# Side-chain replacements in a minibinder for a DUF2563 protein

The target was a DUF2563 family protein from Rhodococcus sp. D2-41, or possibly one domain of it. Its binding site was mostly helical, with a loop along one edge.

Target sequence: MYVDSHRIRLGANRSHETSERLEDAARLLTGPSLPVGSFGGFPAARTAHARLAGAHHRHVGHARTQRDRIVSVADRAVATADGFDAAEEHNHALLRRSLLRR

Starting binder, two helices in 76 residues: MSSIEEYRREIRDLPRRLRKVIRSLRRAKRILDEASRSNGSDPEVQAYVRRAKRRLDAVEAILRRIIRDLEELLRL

Here is the predicted structure of the unmutated complex.
């Protein structure tokens, strides 16, 4: 299996940027923006606010879970690519030594 | 399964999961539209609905940008 370590590292940088954007989205959903009393006590406004708060809570949890997952998987992929690079360099050095000893 | 294969699977699967979140945000916007229609002449309700929809639109825009970036990575 050929591993393009440069392409993996580029994708990992993009994945870290993605994790930052997911946190931005989570913060938009959790930031206090509207005090409950801002709109008075209308039942319709209170009901809509309660439904929104529930959906926002679930979406925050999902975004932060994906933030953690994409970083974890990207970091492990880079570590594996580093291992392939090291093994390839080692094998190349062994071949050079073998050819020179003849 | 290698970590590189797991990474490629995650890049492929994350756009699908984010599209589900976007559909959920759109359902939340429909709840706001319903509240707006039921209280059409109340300026406090209308202001609340406008602000809430702007925030949901901002979140959707972030998620759609992420989806685009990940799908471009899949083409590489």
């Amino acid at each position: 299996m050929y591993v393009d370590s440069h392409r993996i590292r580029l994708g990992a940088n993009r994945s870290h940027e993605t994790s930052e954007r997911l946190e931005d989205a989570a913060r938009l959903l959790t930031g206090p923006s509207l005090p409950v009393g801002s709109f008075g006590g209308f039942p319709a406004a209170r009901t809509a606010h309660a439904r929104l708060a529930g959906a926002h809570h679930r979406h925050v949890g999902h975004a932060r879970t994906q933030r953690d997952r994409i970083v974890s998987v990207a970091d492990r992929a880079v570590a594996t690519a580093d291992g392939f690079d090291a093994a390839e360099e080692h094998n190349h050095a062994l071949l050079r030594r073998s050819l020179l000893r003849r | 399964m290698s970590s590189i294969e797991e990474y490629r699977r995650e890049i492929r699967d994350l756009p699908r999961r984010l599209r589900k979140v976007i559909r959920s945000l759109r359902r939340a916007k429909r709840i706001l539209d319903e509240a707006s229609r039921s209280n059409g002449s109340d300026p406090e309700v209308q202001a609340y609905v406008r602000r809430a929809k702007r925030r949901l639109d901002a979140v959707e825009a972030i998620l759609r940008r992420i989806i685009r970036d990940l799908e471009e990575l899949l083409r590489l």

All structures and binding outcomes here were predicted, with no experiment behind them. Each candidate carried one or more replacements in the binder and was compared with the template, the best design up to that point.

## A35V/I62L

This candidate was predicted to bind more weakly. In helix 1, V35 reached target F39, whereas alanine had only grazed target A48. In helix 2, L62 kept isoleucine's contacts with target R21, D24 and A25, but binder I66 lost target T18. Neither replacement could be blamed individually.

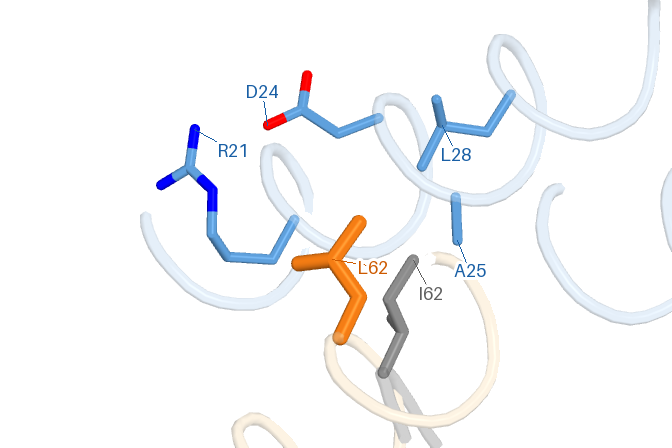
I62L beside target R21, D24, A25 and L28, with the old side chain gray, the new one orange and target residues blue. Each close-up shows one of several predicted models, with close polar atoms joined by dashes; the discussion ignores those that don't recur across predictions.

## S24G

S24G gave a predicted loss. The helix 1 serine had rested against target H59 and hydrogen-bonded to it, while glycine hardly reached it. Losing the hydroxyl probably mattered in this template, and glycine also tends to destabilize helices.

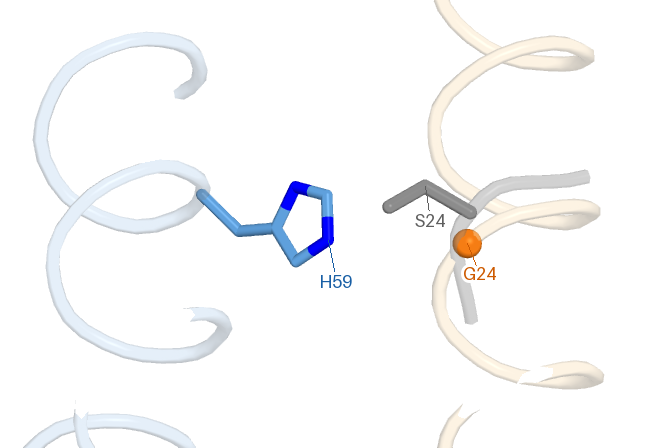
S24G beside target H59.

## I66V

Predicted binding was much weaker with I66V. The helix 2 isoleucine had lain against target T18, R21 and L22, and valine retained only T18 and R21. Being one carbon smaller, it probably filled this patch less completely.

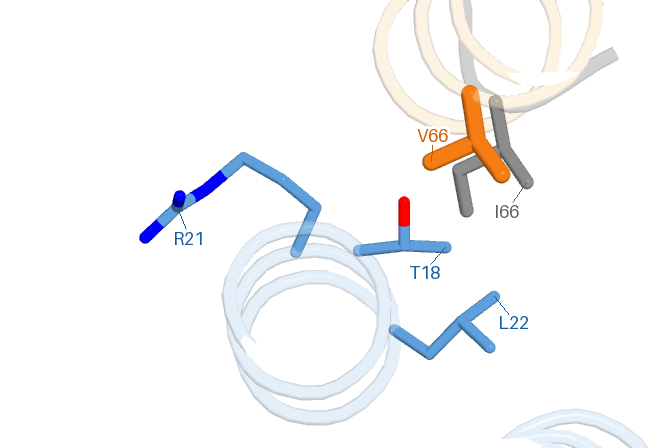
I66V with target T18, R21 and L22.

## S38R

S38R left predicted binding about the same and was not kept. This helix 1 serine had no consistent target contact, and arginine merely brushed target A44, suggesting a peripheral position.

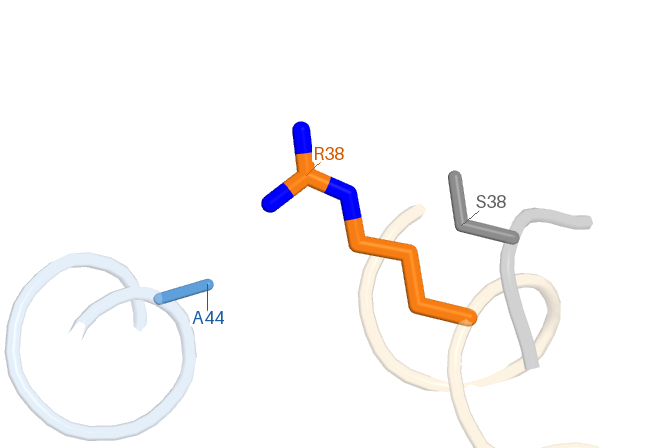
S38R near target A44.

## R55K/V59A

This helix 2 pair underperformed in silico. R55 had hydrogen-bonded to target S33 and the backbone of target L28, but lysine, shorter and with fewer donor groups, made only glancing contacts. A59 kept target L29 and lost valine's contact with L28. Either change could have been responsible.

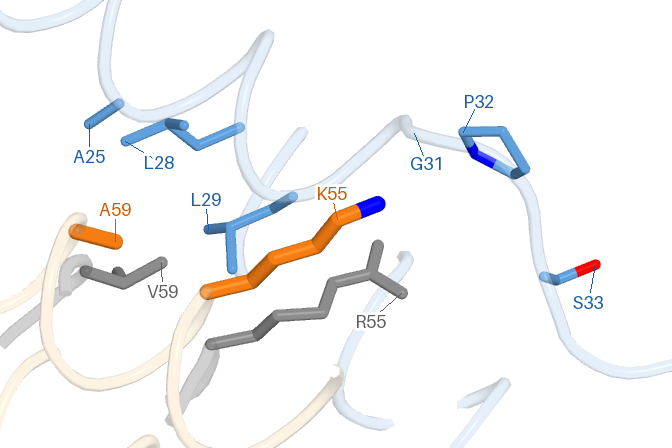
R55K/V59A with target A25, L28, L29, G31, P32 and S33.

## Y7R

Y7R brought a large predicted loss. In helix 1, tyrosine had packed against target V73, A74 and A77 while hydrogen-bonding to target S15 and the G11 backbone. With arginine, the complex could not be modelled reliably. A flexible, charged chain was presumably a poor substitute for the ring on this largely nonpolar surface.

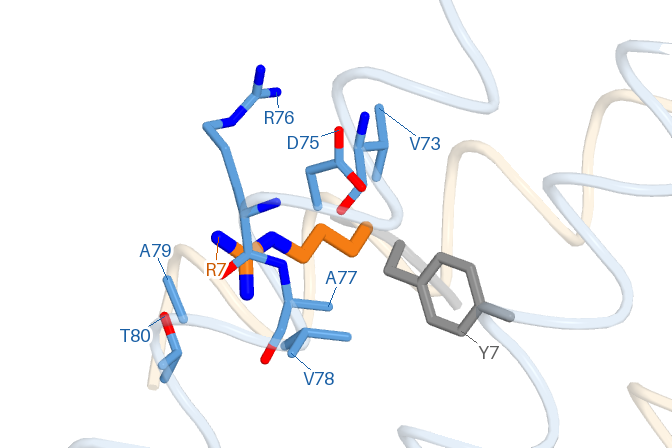
Y7R, overlaid on the template's pose, with target V73, R76, A77 and T80.

## Y7A/L76S

This candidate was predicted to bind far more weakly. Its placement on the target was uncertain, so no new contacts could be read. Alanine removed the tyrosine's ring and hydroxyl, whereas terminal L76 had bonded to target R7 through backbone atoms, which serine retains. That made Y7A the likelier cause, without isolating it.

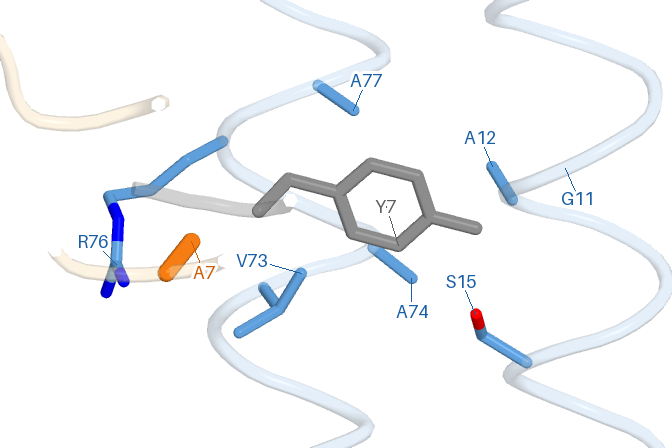
Y7A with target G11, S15, V73, A74 and A77.

## L25Y

L25Y was computed to be unfavorable. The helix 1 tyrosine kept leucine's contact with target H59 and added target L29. However, binder S24, L32 and L56 lost packing against target H59, L52 and H56, respectively. The bulky ring may have disturbed the surrounding fit.

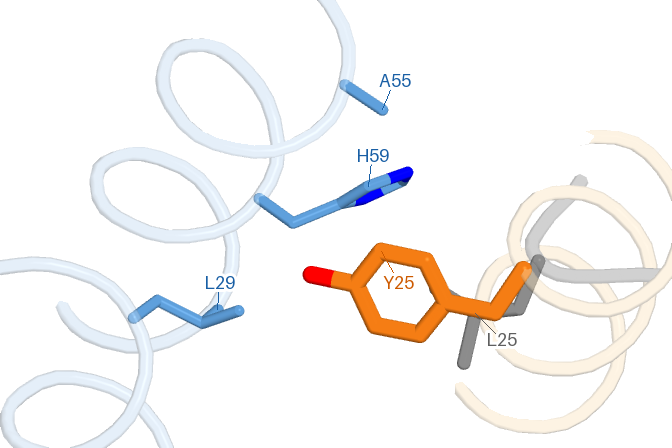
L25Y with target L29, A55 and H59.

## Y48R

Y48R outperformed the template in silico. The helix 2 tyrosine had leaned on target L34 and F39, whereas arginine lay against target S38 and hydrogen-bonded to its backbone. Binder L32 and N39 also gained contacts with target F39. A long hydrogen-bond donor plausibly suited the loop's available carbonyls, and this candidate became the template.

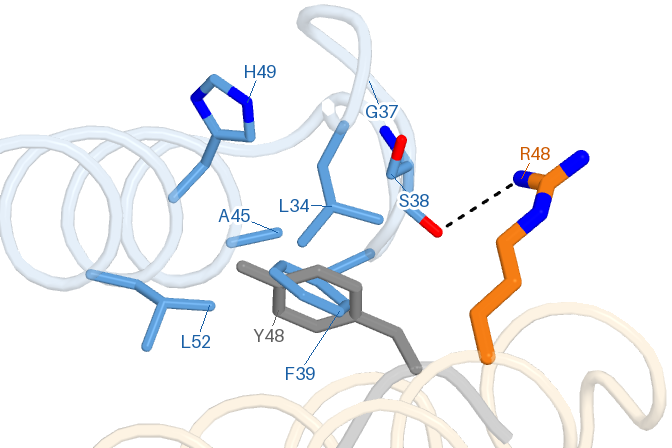
Y48R with target L34, S38 and F39.

## V21I

Predicted binding was essentially unchanged by V21I, which was set aside. The helix 1 side chain traded contact with target H59 for H62, apparently an even exchange.

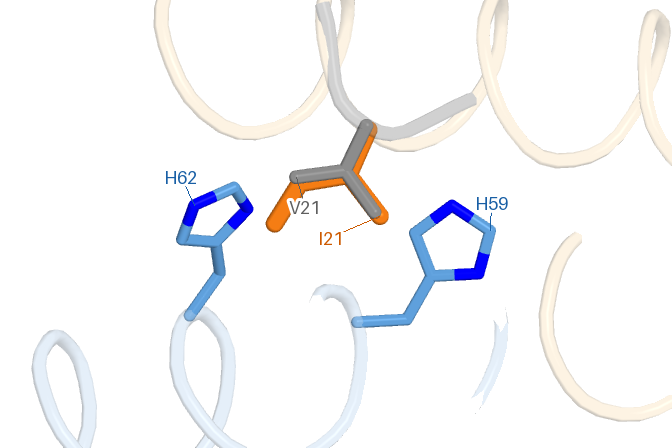
V21I with target H59 and H62.

## R8K

R8K was computed to be strongly unfavorable. The helix 1 arginine had only skimmed target I8, yet lysine, despite its matching charge, left the binder without a dependable modelled position. The contacts did not explain this result.

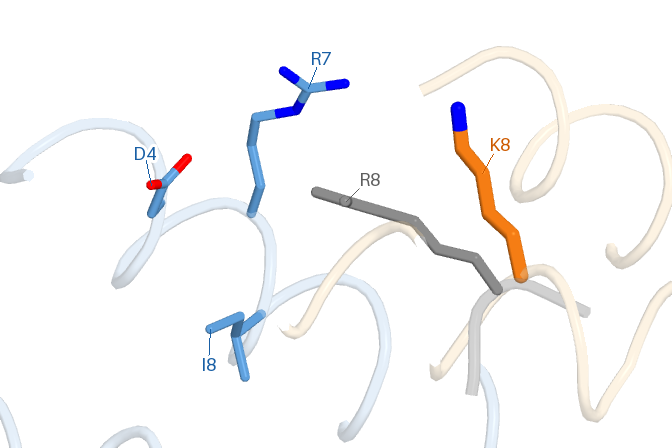
R8K near target D4, R7 and I8.

## A28D/N39F

This helix 1 pair was predicted to bind more tightly. A28 had scarcely reached target L52, while aspartate hydrogen-bonded to target H59. Binder N39 had touched target F42 and bonded to the target F39 backbone; phenylalanine gave up that bond but nestled against target F39, F42, A45 and A48. Both a polar partner for histidine and a ring in a hydrophobic patch could have helped. The pair joined Y48R in the template.

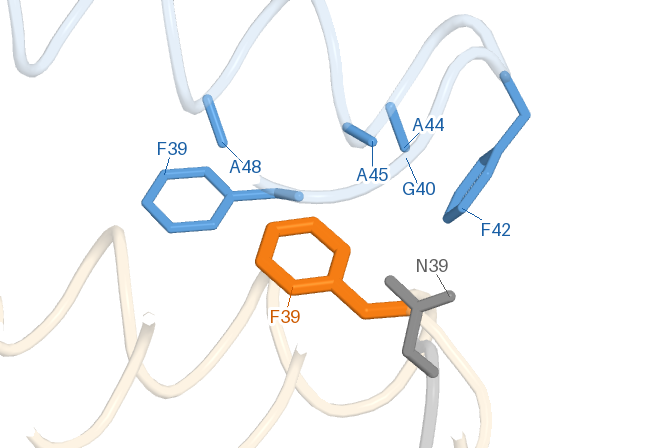
N39F with target F39, F42, A45 and A48.

## L14I/A35L

Predicted binding was weaker with these helix 1 replacements. I14 added target R69 and I70 to leucine's contact with Q66, and L35 packed against target F39 and A48, where alanine had contributed little. Meanwhile, binder I4, E6 and Y7 lost packing against target A77, V73 and G11, respectively. Local gains may have come at the expense of the helix's N-terminal end.

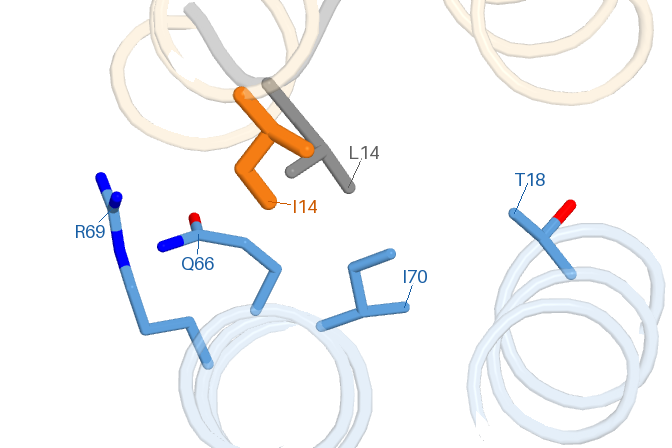
L14I with target T18, Q66, R69 and I70.

## Y7A/I66V

This candidate underperformed by a wide margin in silico. Binder A7 only grazed target V73 and R76, losing the tyrosine's packing and its hydrogen bonds to target G11, A12 and S15. V66 kept all of isoleucine's partners this time, including target L22. The contacts pointed toward Y7A, although I66V alone had already caused a large predicted loss.

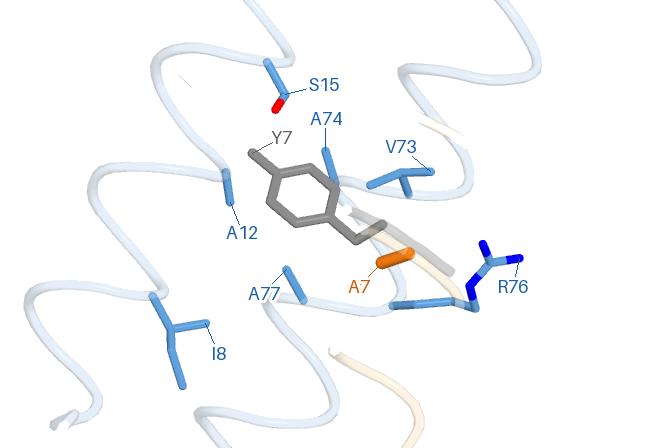
Y7A with target A12, S15, V73, R76 and A77.

## L14I

On its own, L14I produced a predicted loss. Isoleucine again reached target R69 and I70 as well as Q66, while binder E6 lost target V73 and binder Y7 lost its G11 packing and A12 backbone bond. Branching close to the backbone may have shifted helix 1. The earlier paired loss therefore did not require A35L.

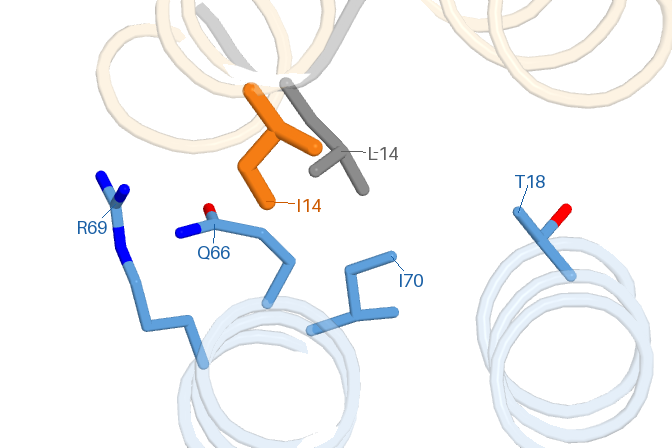
L14I beside target Q66, R69 and I70.

## S24G/F39Y

This pair was computed to be roughly neutral and was not adopted. Glycine again gave up the hydrogen bond to target H59. Binder Y39 kept target F39 and A45 and gained A44, but lost F42 and A48, while binder R48 let go of target S38. Binder D28, now also a partner for H59, may have made serine less necessary, or the replacements may have offset each other.

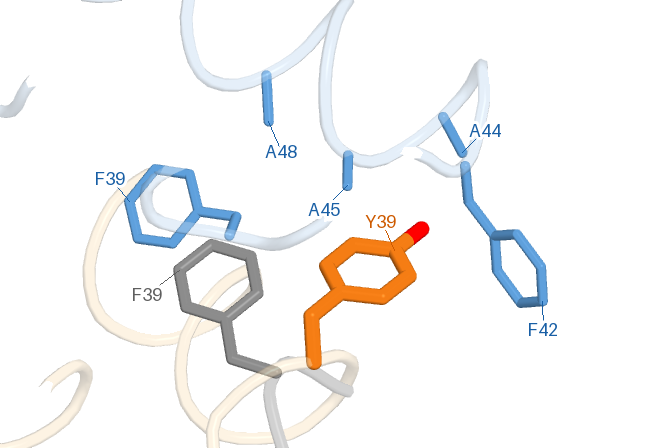
F39Y with target F39, F42, A44, A45 and A48.

## Y7M

With Y7M, predicted binding was far weaker. Methionine packed against target V73, R76 and A77 but made none of tyrosine's hydrogen bonds, and binder E6 lost its salt bridge to target R76. As with arginine and alanine, the likely deficit was a rigid ring tipped with a hydroxyl.

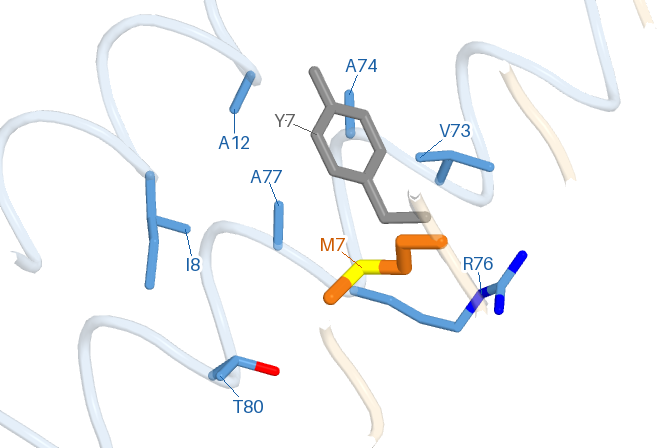
Y7M with target A12, V73, A74, R76 and A77.

## The resulting design

The best design carried A28D/N39F/Y48R. It was predicted to bind far more tightly than the starting binder, with a confidently modelled interface.

Final sequence: MSSIEEYRREIRDLPRRLRKVIRSLRRDKRILDEASRSFGSDPEVQARVRRAKRRLDAVEAILRRIIRDLEELLRL

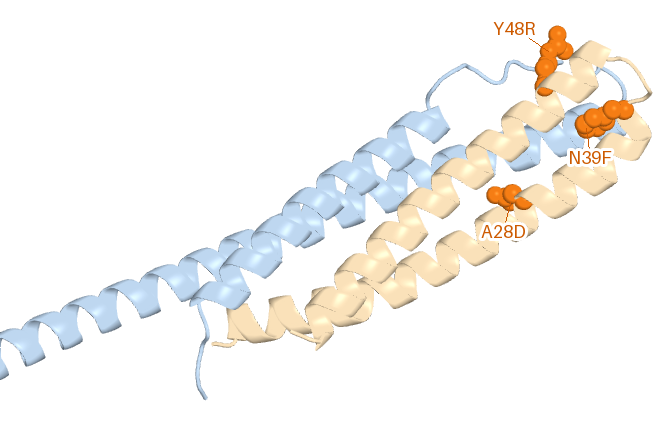
The final complex, with the target pale blue, the binder pale orange and side chains that differ from the start as orange spheres.

## What the predictions favored

At one end of the site, the predictions favored tyrosine at binder position 7, packing on target V73, A74 and A77 and bonding to G11, A12 and S15. They also favored isoleucine at binder 66, against target T18, R21 and L22, leucine at binder 14 and, for unclear reasons, arginine at binder 8.

In the middle, target H59 was well served by small polar partners, binder S24 and D28, beside the moderately sized hydrophobic L25. Binder R55 and V59 were best kept as a pair against target L28. At the loop end, the predictions favored arginine at binder 48 for the target S38 backbone, and an aromatic ring at binder 39, introduced together with D28, against target F39 and A45.

The changes to avoid were replacing binder Y7 or R8, shrinking I66, swapping L14 for isoleucine and enlarging L25 to tyrosine. Extra contacts at one position often brought no predicted gain when contacts elsewhere were lost.